Side-chain swaps in a nanobody against a nuclear transport factor 2 family protein

The target was a nuclear transport factor 2 family protein: MLKQEVLDAALARADALRRRDGEQLRRLLHPQFRWVSHKGDHFDRDSYLKSNTEGQNTWHAQILEEPEITILGTAAVLTCTVKDDVSNSAGRRHYRMPMTQVWVHEGTWKLVAGHAGPLIESP

The starting nanobody, numbered sequentially along its chain, was: QLQLVESGGGLVQAGGSLRLSCTASGSDYSMGWFRQGPGKEREFVAYILKSDGKTYYADSVKGRFTISRDNAKNTLYLQMNSLKSEDTAVYYCAAFDTSPPSRWVWGKGTRVTVSS

Backbone model:
């Protein structure tokens, strides 16, 4: 049950990126949230929200392949490969990369940290 | 052990409709549909979440496809309307199995062919 809740939160995050839903992203992100992108860029909660609601990237899809979830008390670690379908000023691209997400349960599941990358070639 | 069996695929003319079904051997899973067209990678179609029943769709099918489930029958559906030749693919049912290691479990797929 807890693993289903964490998966569902991770899927909700992916959909919120696609829709540029800042309110839903804010609800899913911990106040101490930190993210590292596949380019090595560092984000806190506010800069992540701004980048993904006002930035150049348009997310058409983010698919979590082979997610594995470990529950450790009130924390969860989700590892997966993501397939991203993203457009920006340079065009539309399809990416695959490993991703790790750390979630904590504080009333609801909140993403506290994540790291994506490096990019991997499609098979 | 979670088992998924898809049905409802077939040949249909462009503009037509089909309904796919997926019967699961258990209940209470987040579930989805994926597809793989000729010469393409498997791609996302739709999810329905266990926790709140919310649905998500790929942009390419939004407004044309509807995912739903009947919990009493452990059956997931995909209603496909206004079918296009681009929708030709093998359609796979998936459910998230929380047994370690947690992972998506896939059915064998059902073929949908859309002719012009």
């Amino acid at each position: 049950m807890l693993k289903q809740e964490v998966l569902d939160a991770a899927l909700a995050r992916a959909d919120a990126l696609r829709r540029r839903d800042g309110e839903q992203l804010r609800r899913l992100l911990h106040p101490q949230f930190r993210w590292v992108s596949h380019k090595g860029d560092h984000f806190d909660r506010d800069s992540y929200l701004k980048s993904n609601t006002e930035g150049q990237n348009t997310w058409h899809a983010q698919i979590l392949e082979e997610p594995e979830i470990t529950i450790l008390g009130t924390a969860a670690v989700l590892t997966c490969t993501v397939k991203d379908d993203v457009s920006n000023s340079a065009g539309r691209r399809h990416y695959r990369m490993p991703m790790t997400q750390v979630w904590v349960h504080e009333g609801t599941w909140k993403l506290v940290a994540g790291h994506a990358g490096p990019l991997i070639e499609s098979p | 052990q979670l088992q998924l069996v898809e049905s409802g695929g077939g040949l249909v003319q462009a503009g037509g409709s089909l309904r796919l079904s997926c019967t699961a051997s258990g209940s209470d899973y987040s579930m989805g549909w994926f597809r793989q067209g000729p010469g393409k990678e498997r791609e996302f179609v739709a999810y329905i979440l266990k926790s709140d029943g919310k649905t998500y769709y790929a942009d390419s099918v939004k407004g044309r496809f509807t995912i739903s489930r009947d919990n009493a029958k452990n059956t997931l559906y995909l209603q496909m309307n206004s079918l296009k030749s681009e929708d030709t693919a093998v359609y796979y049912c998936a459910a998230f199995d929380t047994s370690p290691p947690s992972r998506w479990v896939w059915g064998k797929g059902t073929r949908v062919t859309v002719s012009s």

None of these binders was made or tested, so every structure and binding effect here is a prediction.

The first candidate swapped binder serine 30 to histidine, tyrosine 56 to histidine and serine 102 to aspartate. With these swaps, it was predicted to grip the target far worse. In the starting design, Ser30 hydrogen-bonded to target Gln4 and Asp8, Tyr56 lay against target Ala12 and Asp15, and Ser102 bonded to the backbone of target Ile69. The candidate could not be placed reliably, and no single swap could be blamed. The starting design remained the incumbent, the best so far and the base for further swaps.

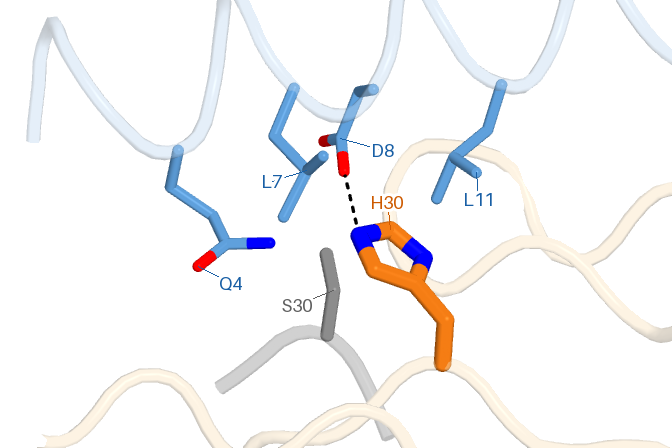
Serine 30 to histidine, with the old side chain in gray, the new one in orange, and target Gln4, Leu7, Asp8 and Leu11 in blue. Throughout, dashed lines are the polar contacts of just the one model drawn; the description keeps to bonds found in a majority of the models.

Binder threonine 98 to glutamine, set against the incumbent, came out weaker in the prediction. Thr98 had rested on target Lys3 and Gln4. Gln98 touched those residues and Met1, and hydrogen-bonded to their backbones. The richer contacts did not explain the loss, and threonine stayed.

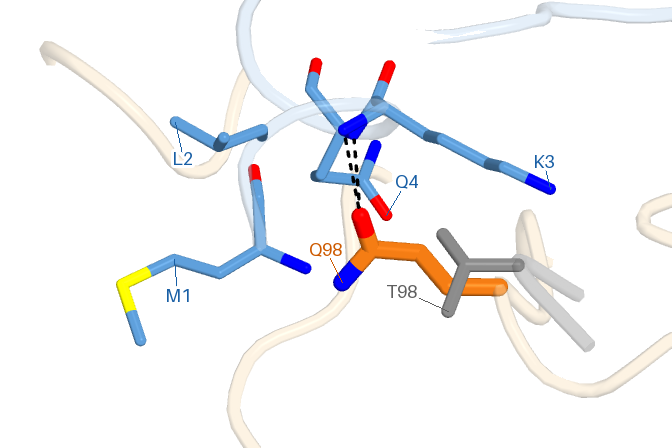
Threonine 98 to glutamine, beside target Met1, Leu2, Lys3 and Gln4.

Relative to the incumbent, binder tyrosine 29 to phenylalanine left the predicted association about the same. Either ring only grazed target Gln4, suggesting that the tyrosine hydroxyl did little at the interface. The swap was not kept.

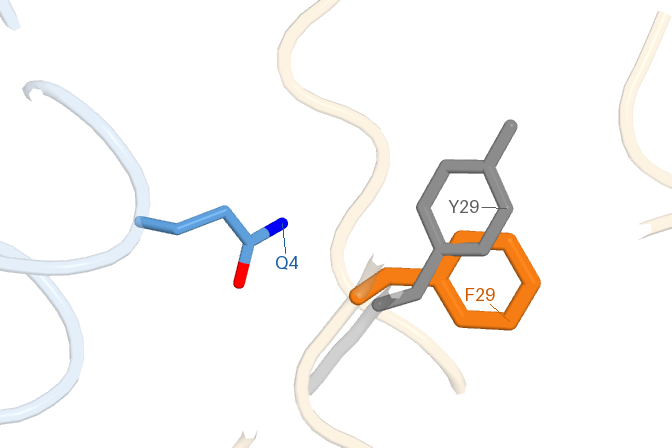
Tyrosine 29 to phenylalanine, near target Gln4.

Given leucine 49 to arginine, the binder was expected to bind far worse. Leu49 had nestled against target Asp8 and Leu11, while the arginine candidate had no dependable placement. Although arginine can pair with aspartate, a long, charged side chain probably suited the greasy surface of Leu11 poorly.

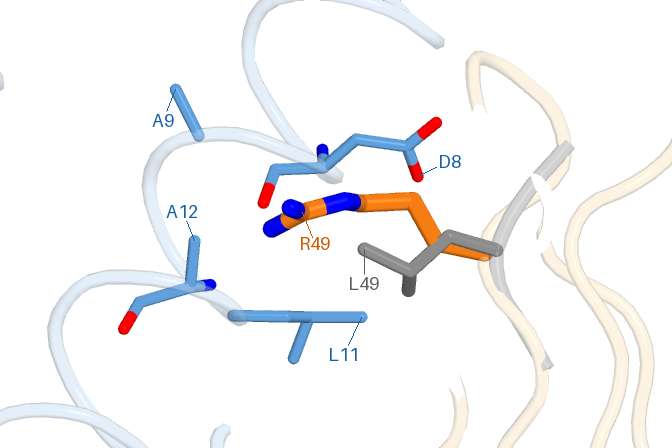
Leucine 49 to arginine, laid onto the incumbent's pose, with target Asp8, Ala9, Leu11 and Ala12.

With phenylalanine 96 to valine, the binder had a weaker predicted grip. Phe96 had covered target Leu7, Pro67 and Ile69 and made a backbone hydrogen bond to target Gln4. Valine kept only Leu7 and Pro67, and new contacts between binder Ser102 and target Glu68 did not make up the difference. Valine was probably too short to span this hydrophobic patch.

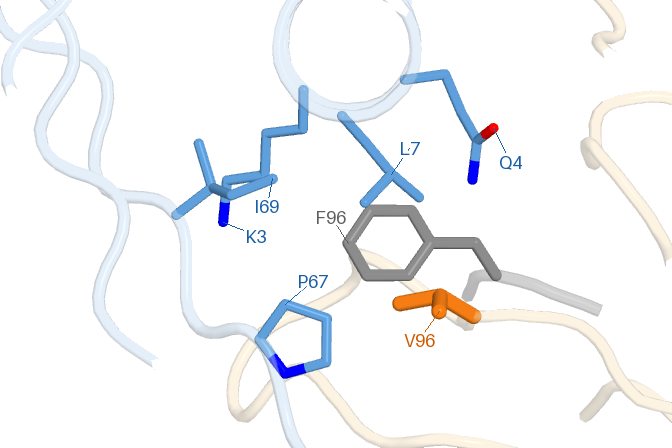
Phenylalanine 96 to valine, with target Gln4, Leu7, Pro67 and Ile69.

Binder tryptophan 104 to histidine was computed to bind far more weakly than the incumbent. Trp104 had pressed against target Leu7 and Pro67 and hydrogen-bonded to the backbone of target Leu64. No trustworthy complex emerged with histidine, whose smaller, more polar ring presumably could not supply both the broad surface and the reach.

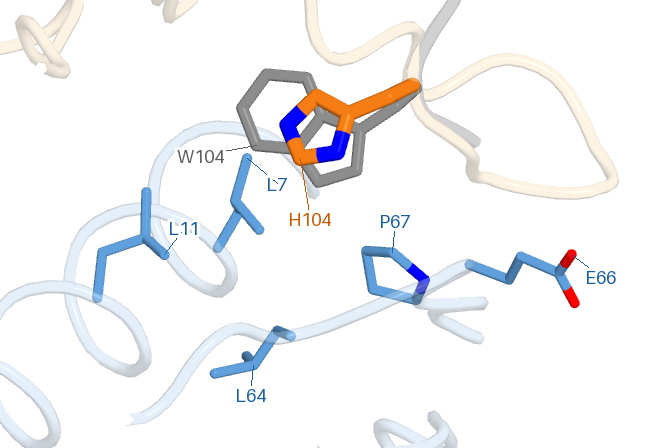
Tryptophan 104 to histidine, laid onto the incumbent's pose, with target Leu7, Leu64 and Pro67.

Relative to the incumbent, binder lysine 50 to asparagine weakened the modelled association. Both residues merely brushed target Gln4 and Asp8, so the contacts offered no clear reason. Lysine stayed in place.

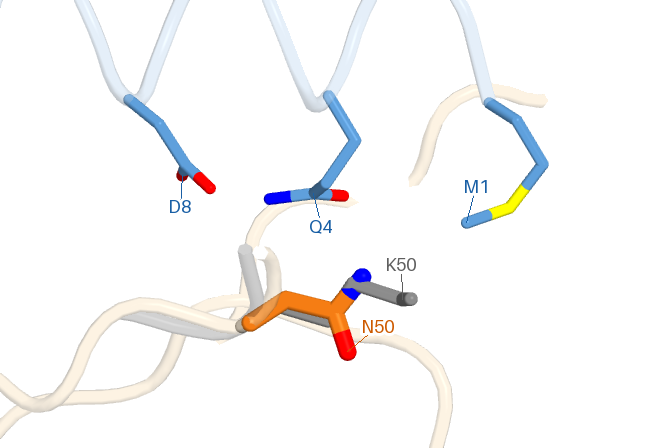
Lysine 50 to asparagine, near target Met1, Gln4 and Asp8.

If given tyrosine 56 to leucine, the binder was expected to bind much as before. Tyrosine had lain against target Ala12 and Asp15, whereas leucine met Leu11 and Asp15, and binder Lys50 gained a backbone hydrogen bond to target Asp8. An aromatic ring seemed dispensable here, but with no clear gain the incumbent kept Tyr56.

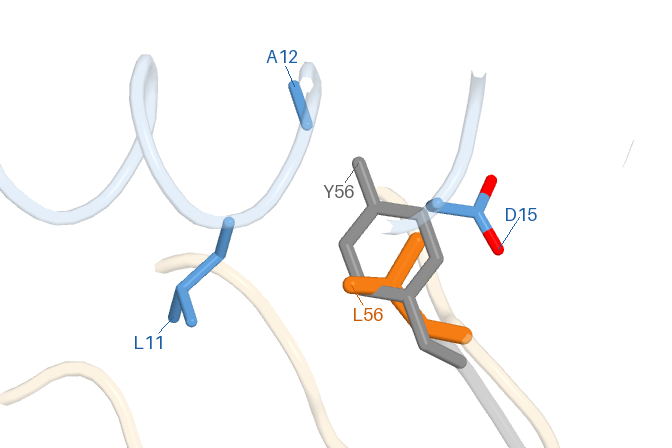
Tyrosine 56 to leucine, with target Leu11, Ala12 and Asp15.

With tyrosine 47 to arginine, the binder was predicted to hold the target far less well. Tyr47 had leaned on target Leu11, and the candidate could not be positioned with any certainty. As at position 49, the likely trouble was bringing a charge up to that nonpolar helix residue.

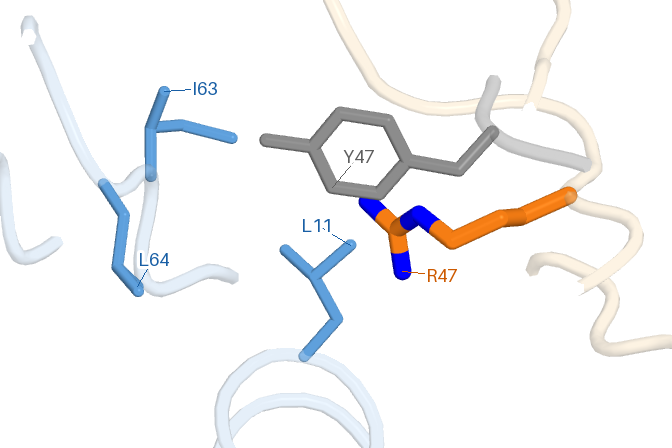
Tyrosine 47 to arginine, with target Leu11, Ile63 and Leu64.

Binder leucine 49 to aspartate, compared with the incumbent, gave far weaker predicted binding. Leucine's fit against target Asp8 and Leu11 gave way to an unreliable model of the complex. Aspartate would offer Leu11 little hydrophobic surface and might repel Asp8. Charges of both signs had now fared badly here.

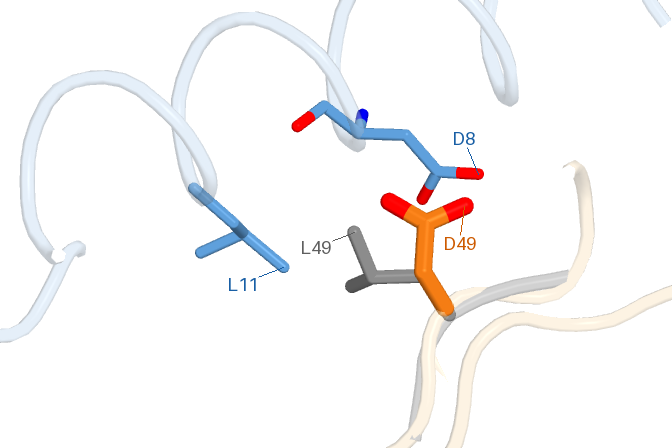
Leucine 49 to aspartate, laid onto the incumbent's pose, with target Asp8 and Leu11.

Relative to the incumbent, binder serine 30 to threonine strengthened the predicted association. Threonine preserved serine's hydrogen bonds to target Gln4 and Asp8 and added contact with target Leu7, while binder Lys50 gained a backbone hydrogen bond to Asp8. The extra methyl group probably helped by reaching hydrophobic surface without displacing the hydroxyl. This candidate became the incumbent.

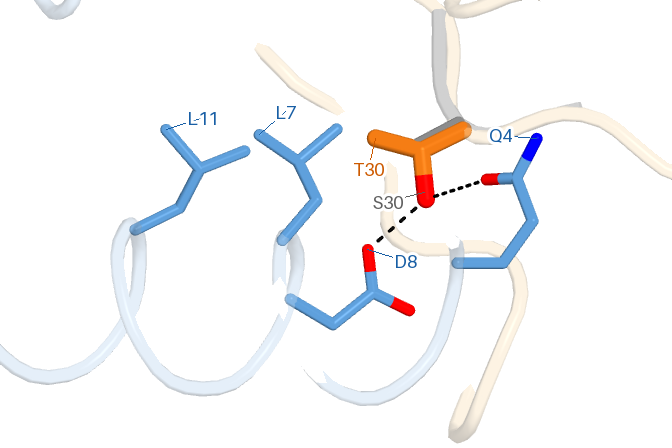
Serine 30 to threonine, with target Gln4, Leu7, Asp8 and Leu11.

Given serine 51 to arginine, the new incumbent was expected to bind far worse. Binder Ser51 had sat close against target Asp8, hydrogen-bonding through both backbone and side chain. The arginine candidate found no convincing position, which suggested that a compact hydroxyl served Asp8 better than a bulky opposite charge.

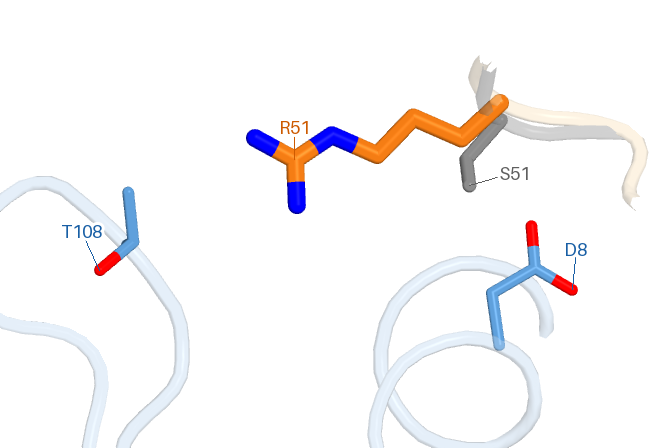
Serine 51 to arginine, with target Asp8 and Thr108.

With leucine 49 to phenylalanine, tyrosine 56 to asparagine and phenylalanine 96 to methionine, the binder's predicted grip was far worse. The original residues had together covered the target helix from Gln4 to Asp15, and Phe96 had also reached target Pro67 and Ile69. The new arrangement was too uncertain to read, and the effects of the three swaps could not be separated. None was kept.

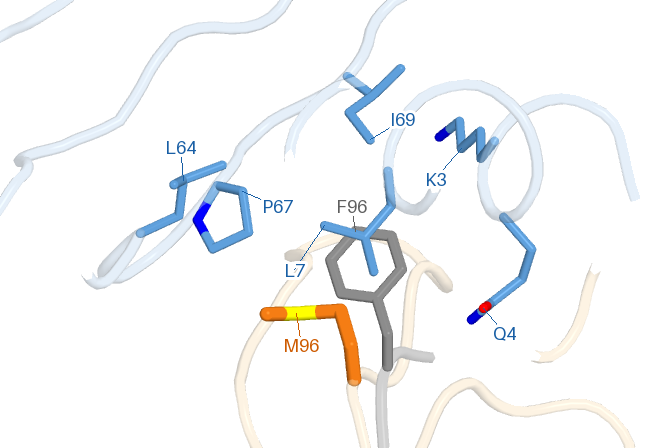
Phenylalanine 96 to methionine, with target Gln4, Leu7, Pro67 and Ile69.

Binder leucine 49 to histidine, weighed against the incumbent, was far weaker in the prediction. Histidine still touched target Asp8 and Leu11. Nearby, binder Ser51 came against target Glu5, and binder Asp52 ended up close to the similarly charged Asp8. That repulsion may have contributed, along with the replacement of a nonpolar side chain by a polar ring.

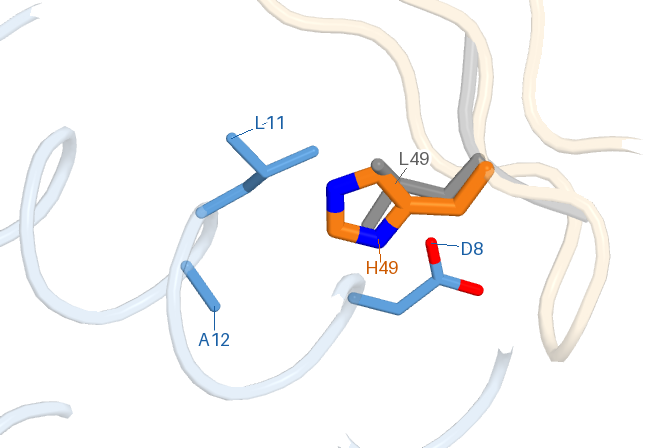
Leucine 49 to histidine, with target Asp8, Leu11 and Ala12.

Relative to the incumbent, binder leucine 49 to tyrosine greatly weakened the computed association. Tyrosine retained target Asp8 and Leu11 and also reached Ala12, but binder Arg42 lost a backbone hydrogen bond to target Lys83. The larger ring may have shifted how the binder sat. Taken together, the swaps at 49 suggested that leucine's size and shape mattered as well as its greasiness.

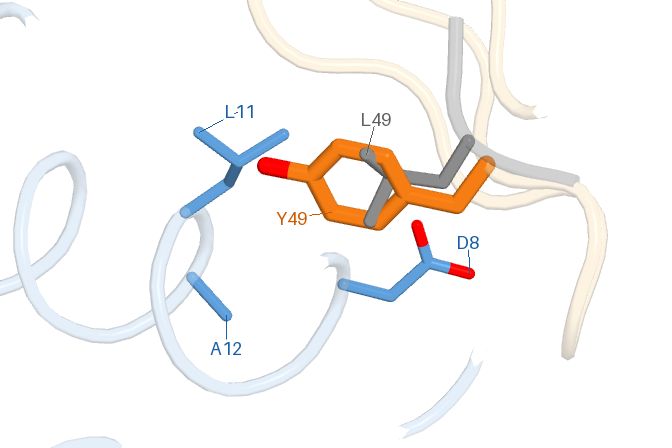
Leucine 49 to tyrosine, with target Asp8, Leu11 and Ala12.

If given lysine 50 to aspartate, the binder was expected to bind far worse. The backbone hydrogen bond to target Asp8 survived, so lost contacts were no explanation. A negative charge near the acidic Asp8 was a plausible cause, and would fit with aspartate costing more than neutral asparagine had.

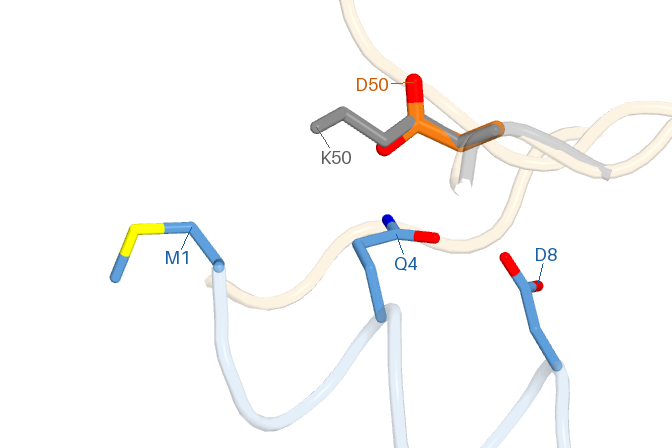
Lysine 50 to aspartate, near target Met1, Gln4 and Asp8.

With phenylalanine 96 to tyrosine, the binder was predicted to grip the target better. The ring still covered target Leu7, Pro67 and Ile69, and the backbone bond to target Gln4 held. The added hydroxyl hydrogen-bonded to the backbone of Pro67, in a target loop, and the gain probably came from making that bond at no cost in packing. Tyr96 joined Thr30 in the incumbent.

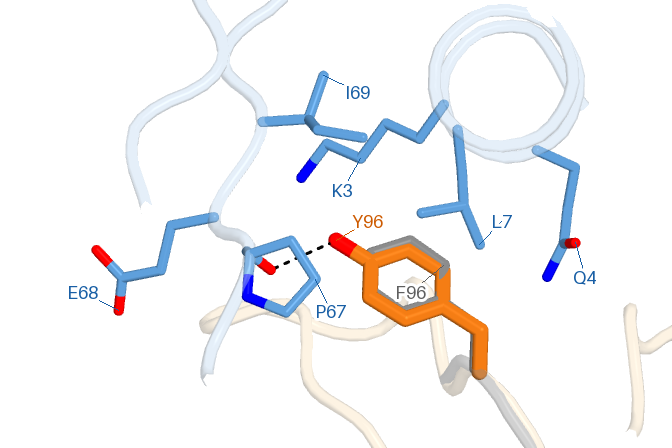
Phenylalanine 96 to tyrosine, with target Gln4, Leu7, Pro67 and Ile69.

Binder serine 51 to threonine was roughly equivalent to the incumbent in predicted binding. Threonine maintained serine's interactions with target Asp8 and also touched target Glu5. The shared hydroxyl appeared to matter more than the added methyl group, and serine stayed.

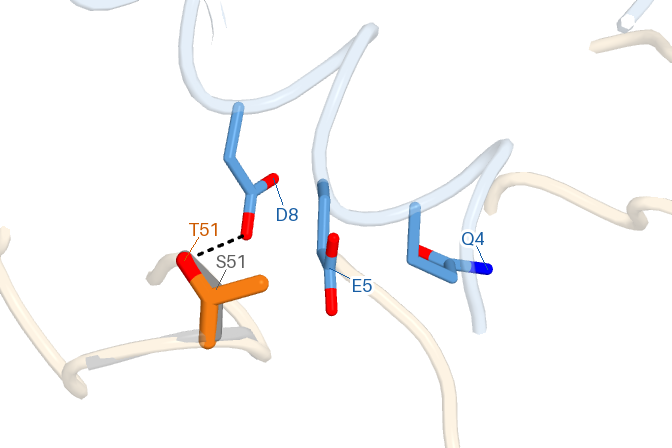
Serine 51 to threonine, with target Gln4, Glu5 and Asp8.

Relative to the incumbent, swapping binder lysine 50 to tryptophan, threonine 98 to serine and serine 99 to glycine strengthened the predicted association. Trp50 kept the backbone bond to target Asp8 and laid its broad ring against target Met1 and Gln4. Where Thr98 had simply rested on target Lys3 and Gln4, Ser98 stayed against Lys3, made a backbone hydrogen bond to it and hydrogen-bonded to Gln4. Position 99 had no lasting target contact before or after, and binder Thr30 lost its side-chain bond to Gln4. Either the new packing or the new bonds could have helped, but no swap was tried alone. All three were carried forward.

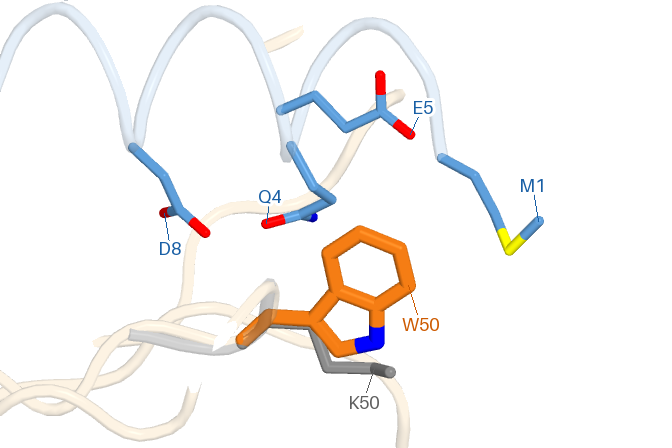
Lysine 50 to tryptophan, with target Met1, Gln4, Glu5 and Asp8.

That candidate was the best overall. Carrying Thr30, Trp50, Tyr96, Ser98 and Gly99, it had a confidently modelled interface and was predicted to bind far better than the starting design.

Its sequence was: QLQLVESGGGLVQAGGSLRLSCTASGSDYTMGWFRQGPGKEREFVAYILWSDGKTYYADSVKGRFTISRDNAKNTLYLQMNSLKSEDTAVYYCAAYDSGPPSRWVWGKGTRVTVSS

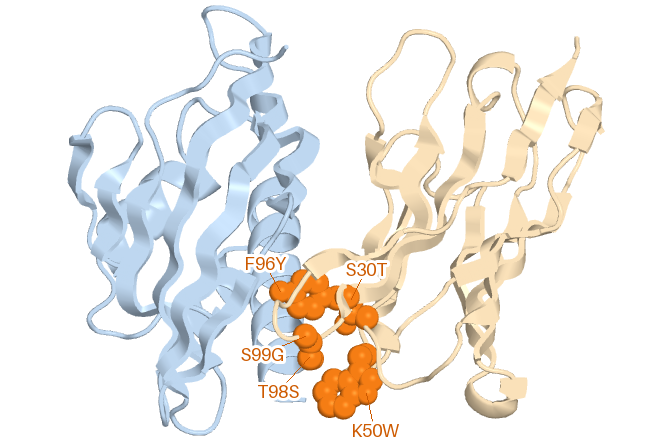
The whole final complex, with the target in pale blue, the binder in pale orange and the side chains that differ from the start as orange spheres.

The predictions favored a binder that covered the target's hydrophobic patch at Leu7, Pro67 and Ile69 with large aromatic side chains. Tyrosine did best at binder position 96, where it also bonded to the target backbone, and tryptophan was preferred at 104. Beside target Leu11, they favored tyrosine at binder position 47 and especially leucine at 49, while 56 accepted either tyrosine or leucine.

Around target Gln4 and Asp8, small hydroxyl side chains were preferred: threonine at binder position 30, and serine or threonine at 51. Binder Trp50, Ser98 and Gly99 were supported only as a group. The final model also had binder Phe44 against target Ile63, and salt bridges from binder Glu41 to target Lys83 and binder Asp59 to target Arg18, though no candidate probed their worth.

The predictions argued against charged residues or rings at binder position 49, arginine at 47 or 51, asparagine and particularly aspartate at 50, glutamine at 98, and smaller side chains at 96 or 104. Extra contacts alone were a poor guide. The single swaps that improved predicted binding each preserved what the old residue did and added one small group suited to the neighboring target surface.